Designing a nanobody against a thioredoxin family protein

The target is a thioredoxin family protein from Bacteroidota: MTTEMLQLTLDATASSKAILVYFFSDHCAPCQSLRPKVDALLKEEFPQMKLMLIDSEKHPEVTAHFQVFANPTLLVYFEGHEHYRLSKYVSIPQLETAVERPYSLLFDN

The binder starts as this nanobody: QVQLVEYGGGSVQAGGYLRLSCVASGSTSSILRYGWYRQAPGKERELVASIGRNGNEYYADSVKGRFTISRDNAKNTVYLQMNSLKPEDTAVYYCAARLDRPGLMKYWGQGTQVTVSS

The site is mostly helical and rich in acid. One stretch of the target presents Glu44 and Glu45, followed by a loop with Phe46, Pro47 and Gln48. Another runs from Glu96 and Glu100 to Phe107, Asp108 and the terminal Asn109. The binder's CDR1 and CDR2 loops gather around target Asp108, while CDR3 reaches toward the glutamates.

Every structure and binding effect here is a computer prediction, not a measurement. Numbering is sequential along each chain and follows no antibody scheme. Each step edits the best binder so far, called the working design.

Suppose someone claims that changing asparagine 54 to leucine, in CDR2, makes a better binder. Do you agree?

Result: Disagree; it is predicted to bind worse. Asn54 rests against target Asp108 and Asn109 and hydrogen-bonds to the latter's backbone. Leucine has a similar size but no polar group, which may explain why the variant has no reliable placement.

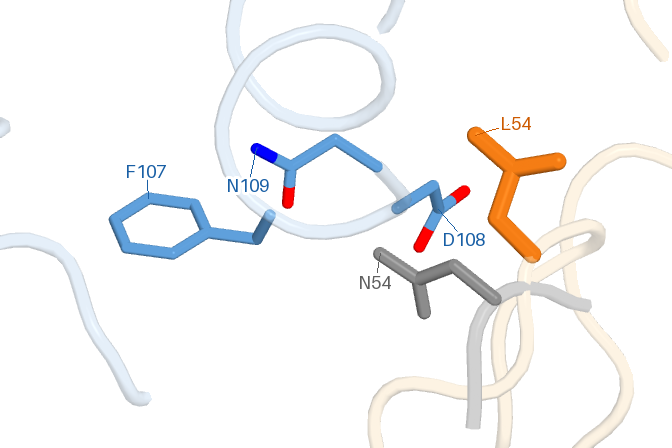
Asparagine 54 to leucine, with the old side chain gray, the new one orange, and target Phe107, Asp108 and Asn109 blue. Throughout, dashed lines are the polar contacts of just the one model drawn; the description keeps to bonds found in a majority of the models.

Weaker or stronger: the binder with leucine 32 to threonine in CDR1 and asparagine 56 to tyrosine in CDR2?

Result: Weaker, by prediction. Leu32 lies against target Asp108, and Asn56 hydrogen-bonds to the backbone of target Phe107. The variant cannot be placed with confidence. Lost packing or the bulky new ring could be responsible.

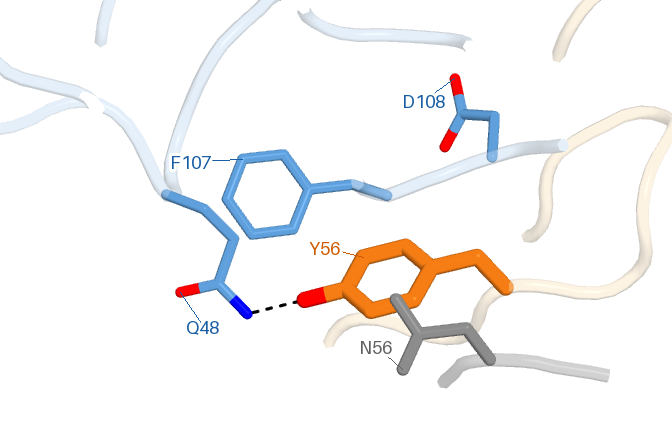
Asparagine 56 to tyrosine, near target Gln48, Phe107 and Asp108.

Could glycine 52 to alanine and glutamate 57 to isoleucine, both in CDR2, cost the binder some grip?

Result: No, the modelled grip tightens greatly. Gly52 only grazes target Asp108, whereas alanine's methyl group settles against it. Position 57 makes no lasting contact either way, though shedding a negative charge may suit this acidic site. Elsewhere, binder Arg45 gains a salt bridge to target Glu44, and binder Asn56 a hydrogen bond to target Gln48. Both edits enter the working design, their separate contributions unknown.

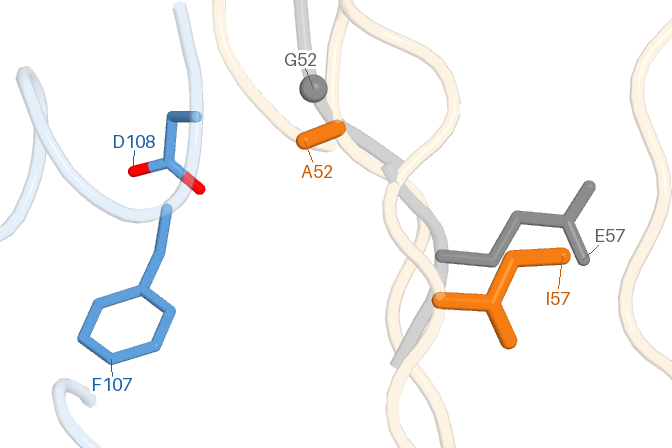
Glycine 52 to alanine and glutamate 57 to isoleucine, with target Phe107 and Asp108.

Is arginine 33 to glycine in CDR1, together with asparagine 54 to leucine, likely to harm binding?

Result: Yes, the predicted harm is large. Arg33 forms a salt bridge with target Asp108 and a hydrogen bond to the backbone of target Glu45. Glycine has no side chain to do either, the leucine has already fared poorly alone, and no convincing complex emerges.

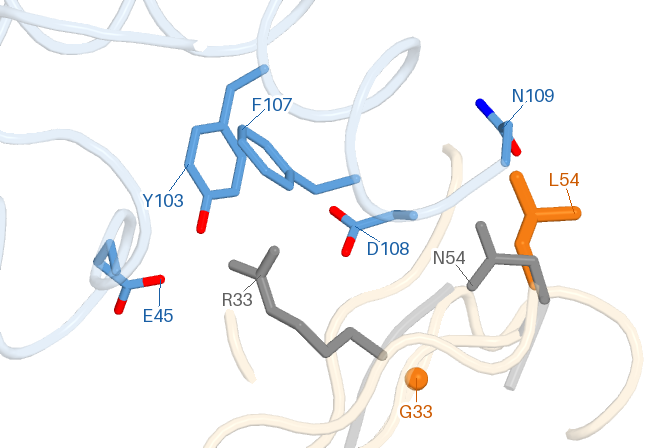
Arginine 33 to glycine and asparagine 54 to leucine, overlaid on the earlier pose, with target Glu45, Asp108 and Asn109.

As we decide what to keep, should leucine 32 to phenylalanine, with leucine 104 to tryptophan in CDR3, bind worse than the working design?

Result: Yes, it is expected to bind worse. Phe32 adds contact with target Ser104, and Trp104 leaves target Glu96 for Glu100, Arg101 and Ser104. The binder shifts, gaining salt bridges but losing hydrogen bonds to the backbone of target Glu44 and Glu45. The larger rings may push it out of a better seat.

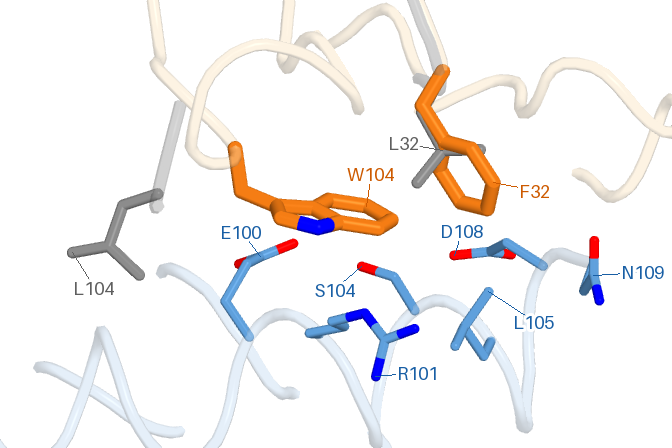
Leucine 32 to phenylalanine and leucine 104 to tryptophan, overlaid in the new pose, with target Glu100, Arg101, Ser104 and Asp108.

How would you classify arginine 33 to lysine with leucine 104 to isoleucine: enhancing, neutral or detrimental?

Result: Enhancing, for computed affinity. Lys33 keeps the salt bridge to target Asp108 but gives up the bond to the Glu45 backbone. Where Leu104 meets only target Glu96, isoleucine also reaches Glu45 and Phe46, suggesting that branching nearer the backbone fits better here. Both edits are carried forward.

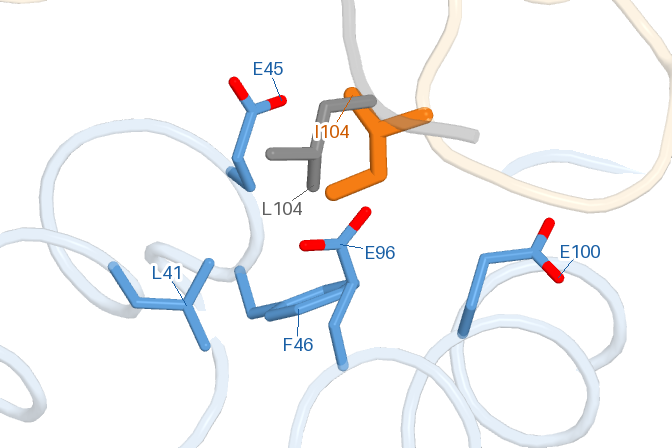
Leucine 104 to isoleucine, among target Leu41, Glu45, Phe46, Glu96 and Glu100.

The claim is that glycine 103 to leucine and lysine 106 to arginine, both in CDR3, improve the binder. Agree or disagree?

Result: Disagree; predicted binding is worse. Position 103 only brushes target Glu100 before and after. Lys106 forms salt bridges with target Glu44 and Glu45, but arginine finds no stable partner. Keeping a charge does not guarantee keeping its contacts.

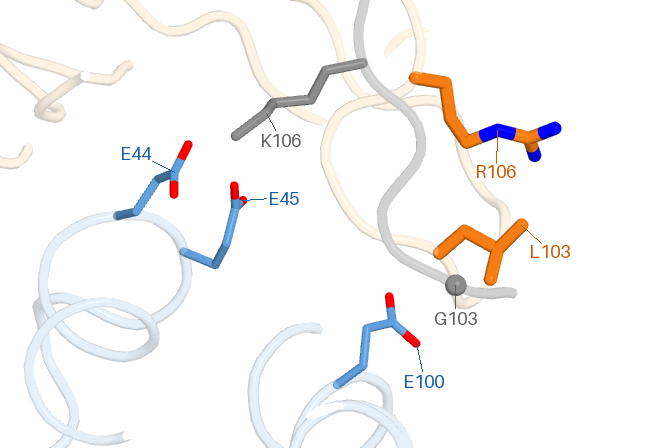
Glycine 103 to leucine and lysine 106 to arginine, with target Glu44, Glu45 and Glu100.

Is binding weaker or stronger with arginine 53 to lysine and tyrosine 58 to arginine, both in CDR2?

Result: Much weaker in the prediction, with no dependable pose. Arg53 hardly meets the target, while Tyr58 lies against target Pro47 and Gln48. Aromatic rings pack well on proline, so losing this one is a plausible cause, though neither edit is tested alone.

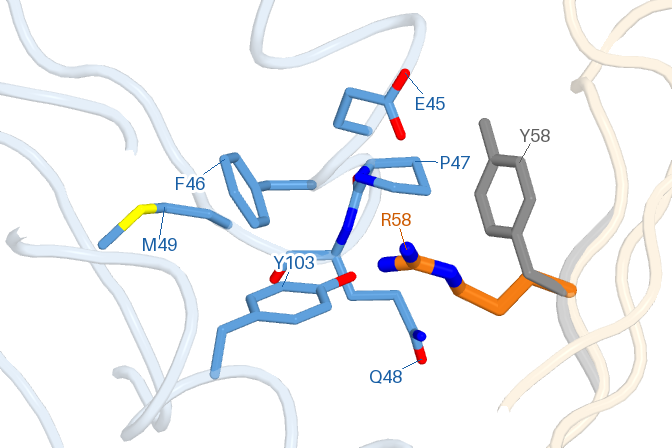
Tyrosine 58 to arginine, overlaid on the earlier pose, near target Phe46, Pro47 and Gln48.

Could alanine 52 to glycine and isoleucine 104 to leucine loosen the binder's hold?

Result: Yes, the modelled hold loosens. Position 52 again barely reaches target Asp108, and position 104 loses target Glu45 and Phe46. Binder Arg98 gains salt bridges to target Glu45 and Glu96, apparently too little to compensate. This supports keeping Ala52 and Ile104, without saying which matters more.

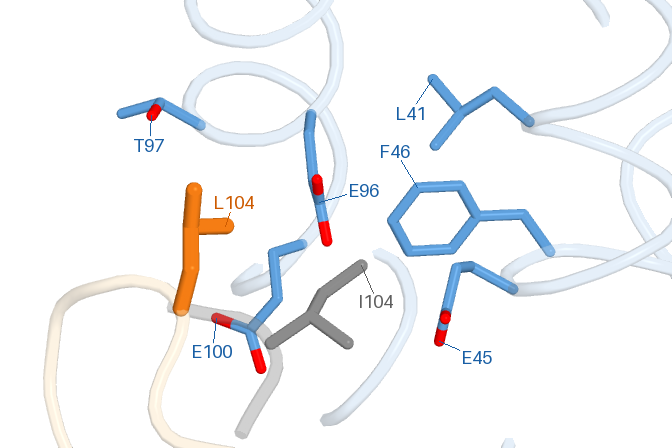
Isoleucine 104 to leucine, near target Glu45, Phe46 and Glu96.

Is asparagine 56 to aspartate likely to be harmful?

Result: Yes, it is predicted to be very harmful. Asn56 hydrogen-bonds to target Gln48 and the Phe107 backbone, and the variant finds no trustworthy fit. Aspartate keeps the shape, but its side chain cannot donate a hydrogen bond and brings negative charge near target Asp108. Either could explain the loss.

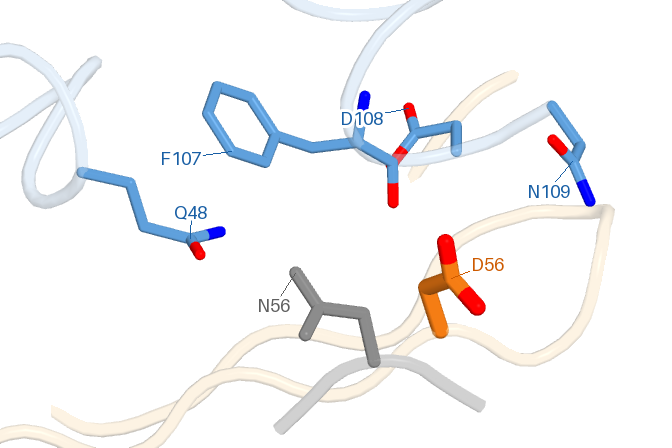
Asparagine 56 to aspartate, with target Gln48, Phe107, Asp108 and Asn109.

Should we expect lysine 33 to asparagine with alanine 52 to serine to fall behind the working design?

Result: Yes, far behind in predicted binding, and its placement is uncertain. Both original residues touch target Asp108. Asparagine removes the charge that pairs with it, while serine puts a hydroxyl into what may be a tight space.

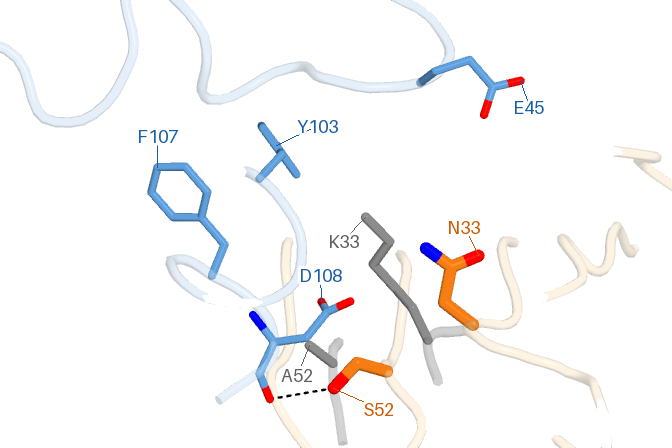
Lysine 33 to asparagine and alanine 52 to serine, with target Glu45, Tyr103, Phe107 and Asp108.

Enhancing, neutral or detrimental: isoleucine 104 to leucine with lysine 106 to phenylalanine?

Result: Strongly detrimental to computed affinity. Leu104 keeps no steady hold on the target, and Phe106 merely skims target Glu45. An uncharged ring cannot replace lysine's salt bridges, so CDR3 loses packing and charge pairing together.

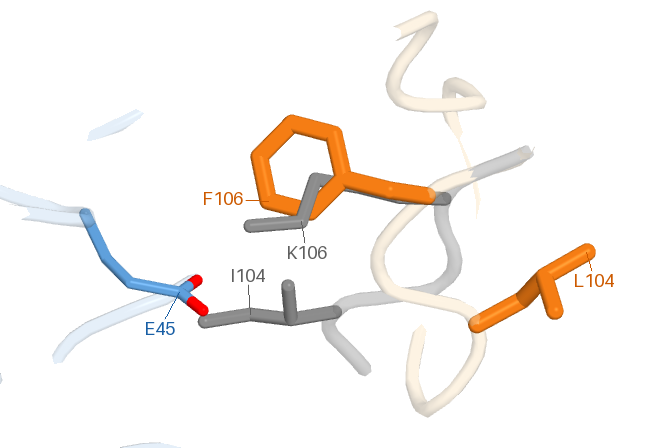
Isoleucine 104 to leucine and lysine 106 to phenylalanine, overlaid in the new pose, with target Glu45.

Would you agree that arginine 53 to tyrosine gives a better binder?

Result: Disagree; it is predicted to bind far worse, with no clear pose. Arg53 only grazes target Asp108 and Asn109, so direct contacts do not explain this. Its charge may help from a distance.

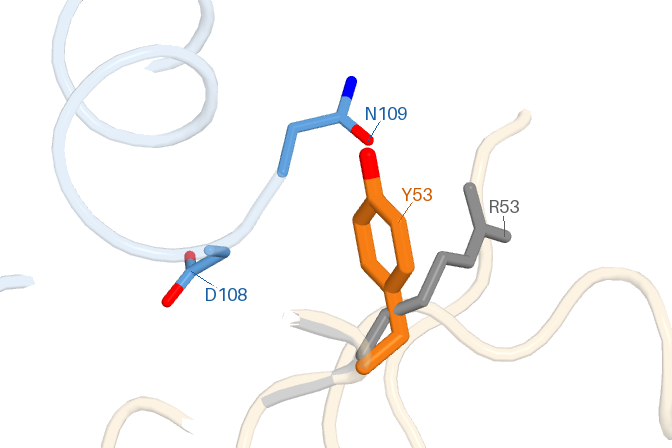
Arginine 53 to tyrosine, overlaid on the earlier pose, with target Asp108 and Asn109.

Weaker or stronger: the binder with lysine 106 to asparagine?

Result: Weaker, as modelled. Salt bridges to target Glu44 and Glu45 give way to a hydrogen bond with Glu45, and binder Ile104 trades target Glu45 for Glu100. This lone edit suggests that lysine's charge and reach matter here.

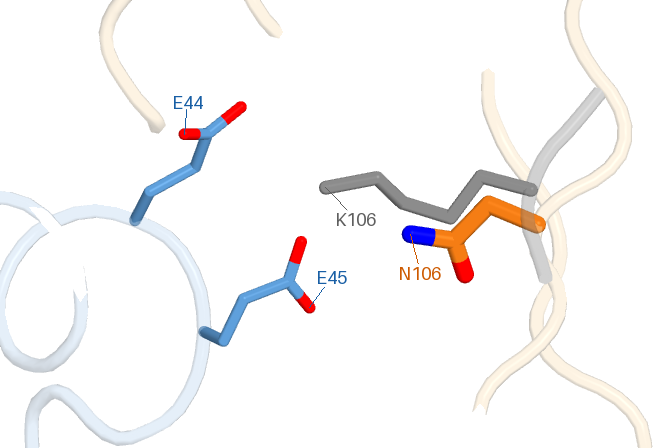
Lysine 106 to asparagine, beside target Glu44 and Glu45.

Could asparagine 54 to leucine with glycine 103 to glutamine cost some grip?

Result: Yes, the predicted grip loosens sharply. Asn54 hydrogen-bonds to the target backbone at Phe107 and Asp108, whereas leucine only leans on Asn109. Gln103 finds no lasting partner, and binder Asn56 loses its bond to target Gln48.

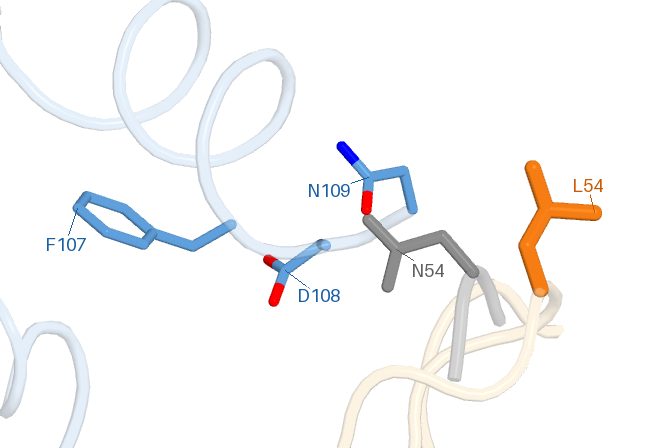
Asparagine 54 to leucine, with target Phe107, Asp108 and Asn109.

Is arginine 53 to serine with lysine 106 to asparagine likely to hurt?

Result: Yes, computed binding is far worse, and no credible pose remains. Removing the lysine that pairs with target Glu44 and Glu45 costs less on its own, which again suggests that Arg53 matters despite its scant contact.

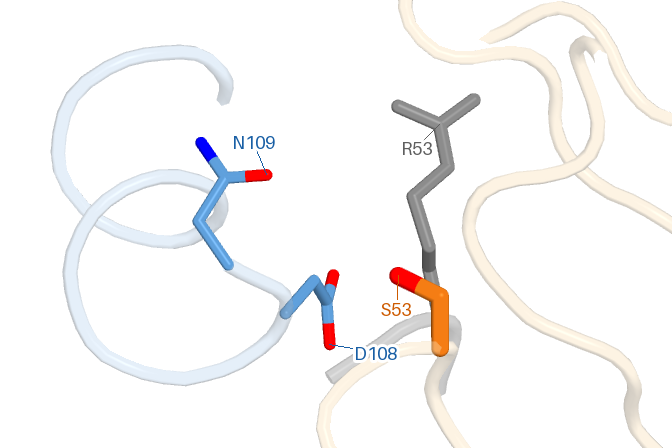
Arginine 53 to serine, near target Asp108 and Asn109.

Should methionine 105 to valine, in CDR3, bind worse than the working design?

Result: No, it is expected to bind better, and the edit is kept. Neither residue makes steady contact with the target, and binder Arg98 even loses its packing against target Glu100, so the contacts offer no explanation. Valine might favor a useful loop shape between binder Ile104 and Lys106.

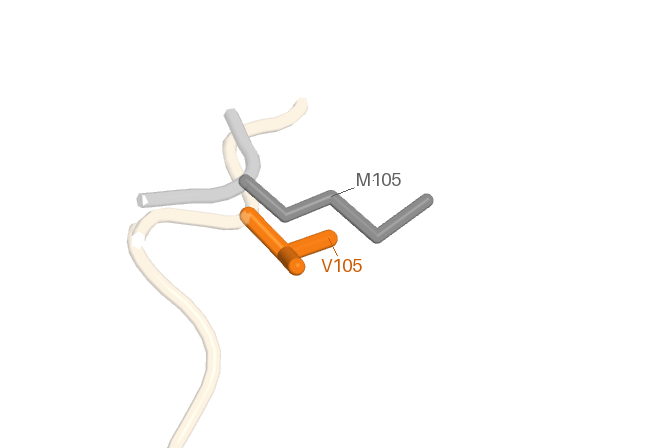
Methionine 105 to valine, with no target residue close enough to draw.

How would you classify glycine 103 to asparagine with isoleucine 104 to asparagine: enhancing, neutral or detrimental?

Result: Detrimental to predicted affinity. Asn103 has no stable contact, and Asn104 rests on target Glu100 instead of Glu45, Phe46 and Glu96. Binder Arg98 switches from target Glu100 to Glu45, and binder Lys106 loses target Glu44. A polar amide probably substitutes poorly for isoleucine's hydrocarbon.

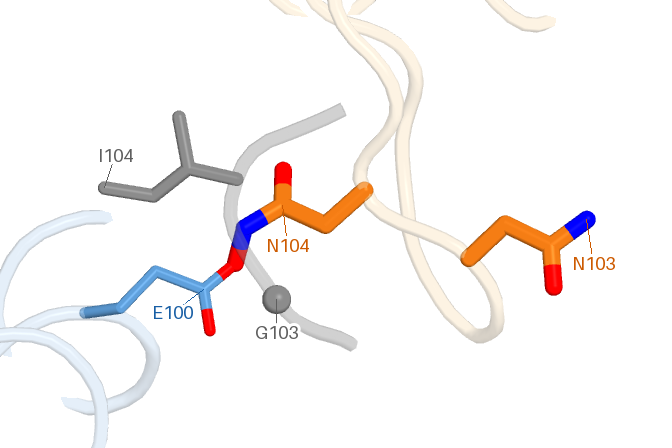
Glycine 103 and isoleucine 104 each to asparagine, overlaid in the new pose, with target Glu100.

The best design carries arginine 33 to lysine, glycine 52 to alanine, glutamate 57 to isoleucine, leucine 104 to isoleucine and methionine 105 to valine. It is predicted to bind far better than the start, with a confidently modelled interface.

Its sequence is: QVQLVEYGGGSVQAGGYLRLSCVASGSTSSILKYGWYRQAPGKERELVASIARNGNIYYADSVKGRFTISRDNAKNTVYLQMNSLKPEDTAVYYCAARLDRPGIVKYWGQGTQVTVSS

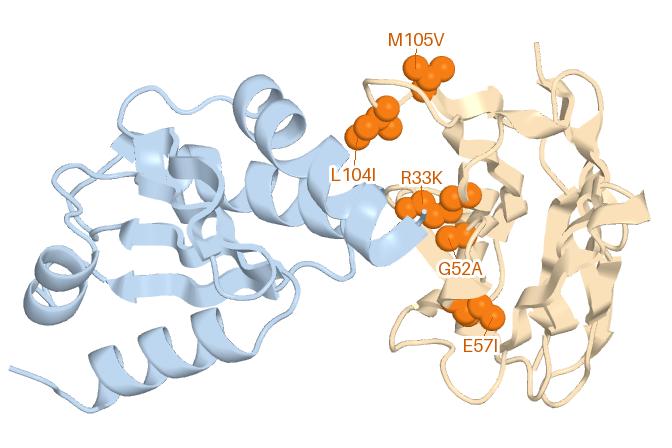
The final complex, with the target pale blue, the binder pale orange, and side chains that differ from the start as orange spheres.

What, then, does this target want? The predictions favor positive side chains placed against its acids: binder Lys33 at target Asp108, Lys106 at Glu44 and Glu45, Arg45 at Glu44, and Arg98 at Glu100. They favor neutral amides at binder positions 54 and 56, which bond to the backbone at the target's end. Close packing comes from small Ala52 against target Asp108, aromatic Tyr58 against target Pro47, and branched Ile104 against target Phe46. Binder Arg53 and Val105 are also favored, despite little or no contact.

The predictions argue against leucine at binder position 54, negative charge at 56, and replacing Arg53 or Lys106. Less certainly, because those edits come in pairs, they also disfavor losing the charge at 33, large rings at 32 and 104, and a polar residue at 104.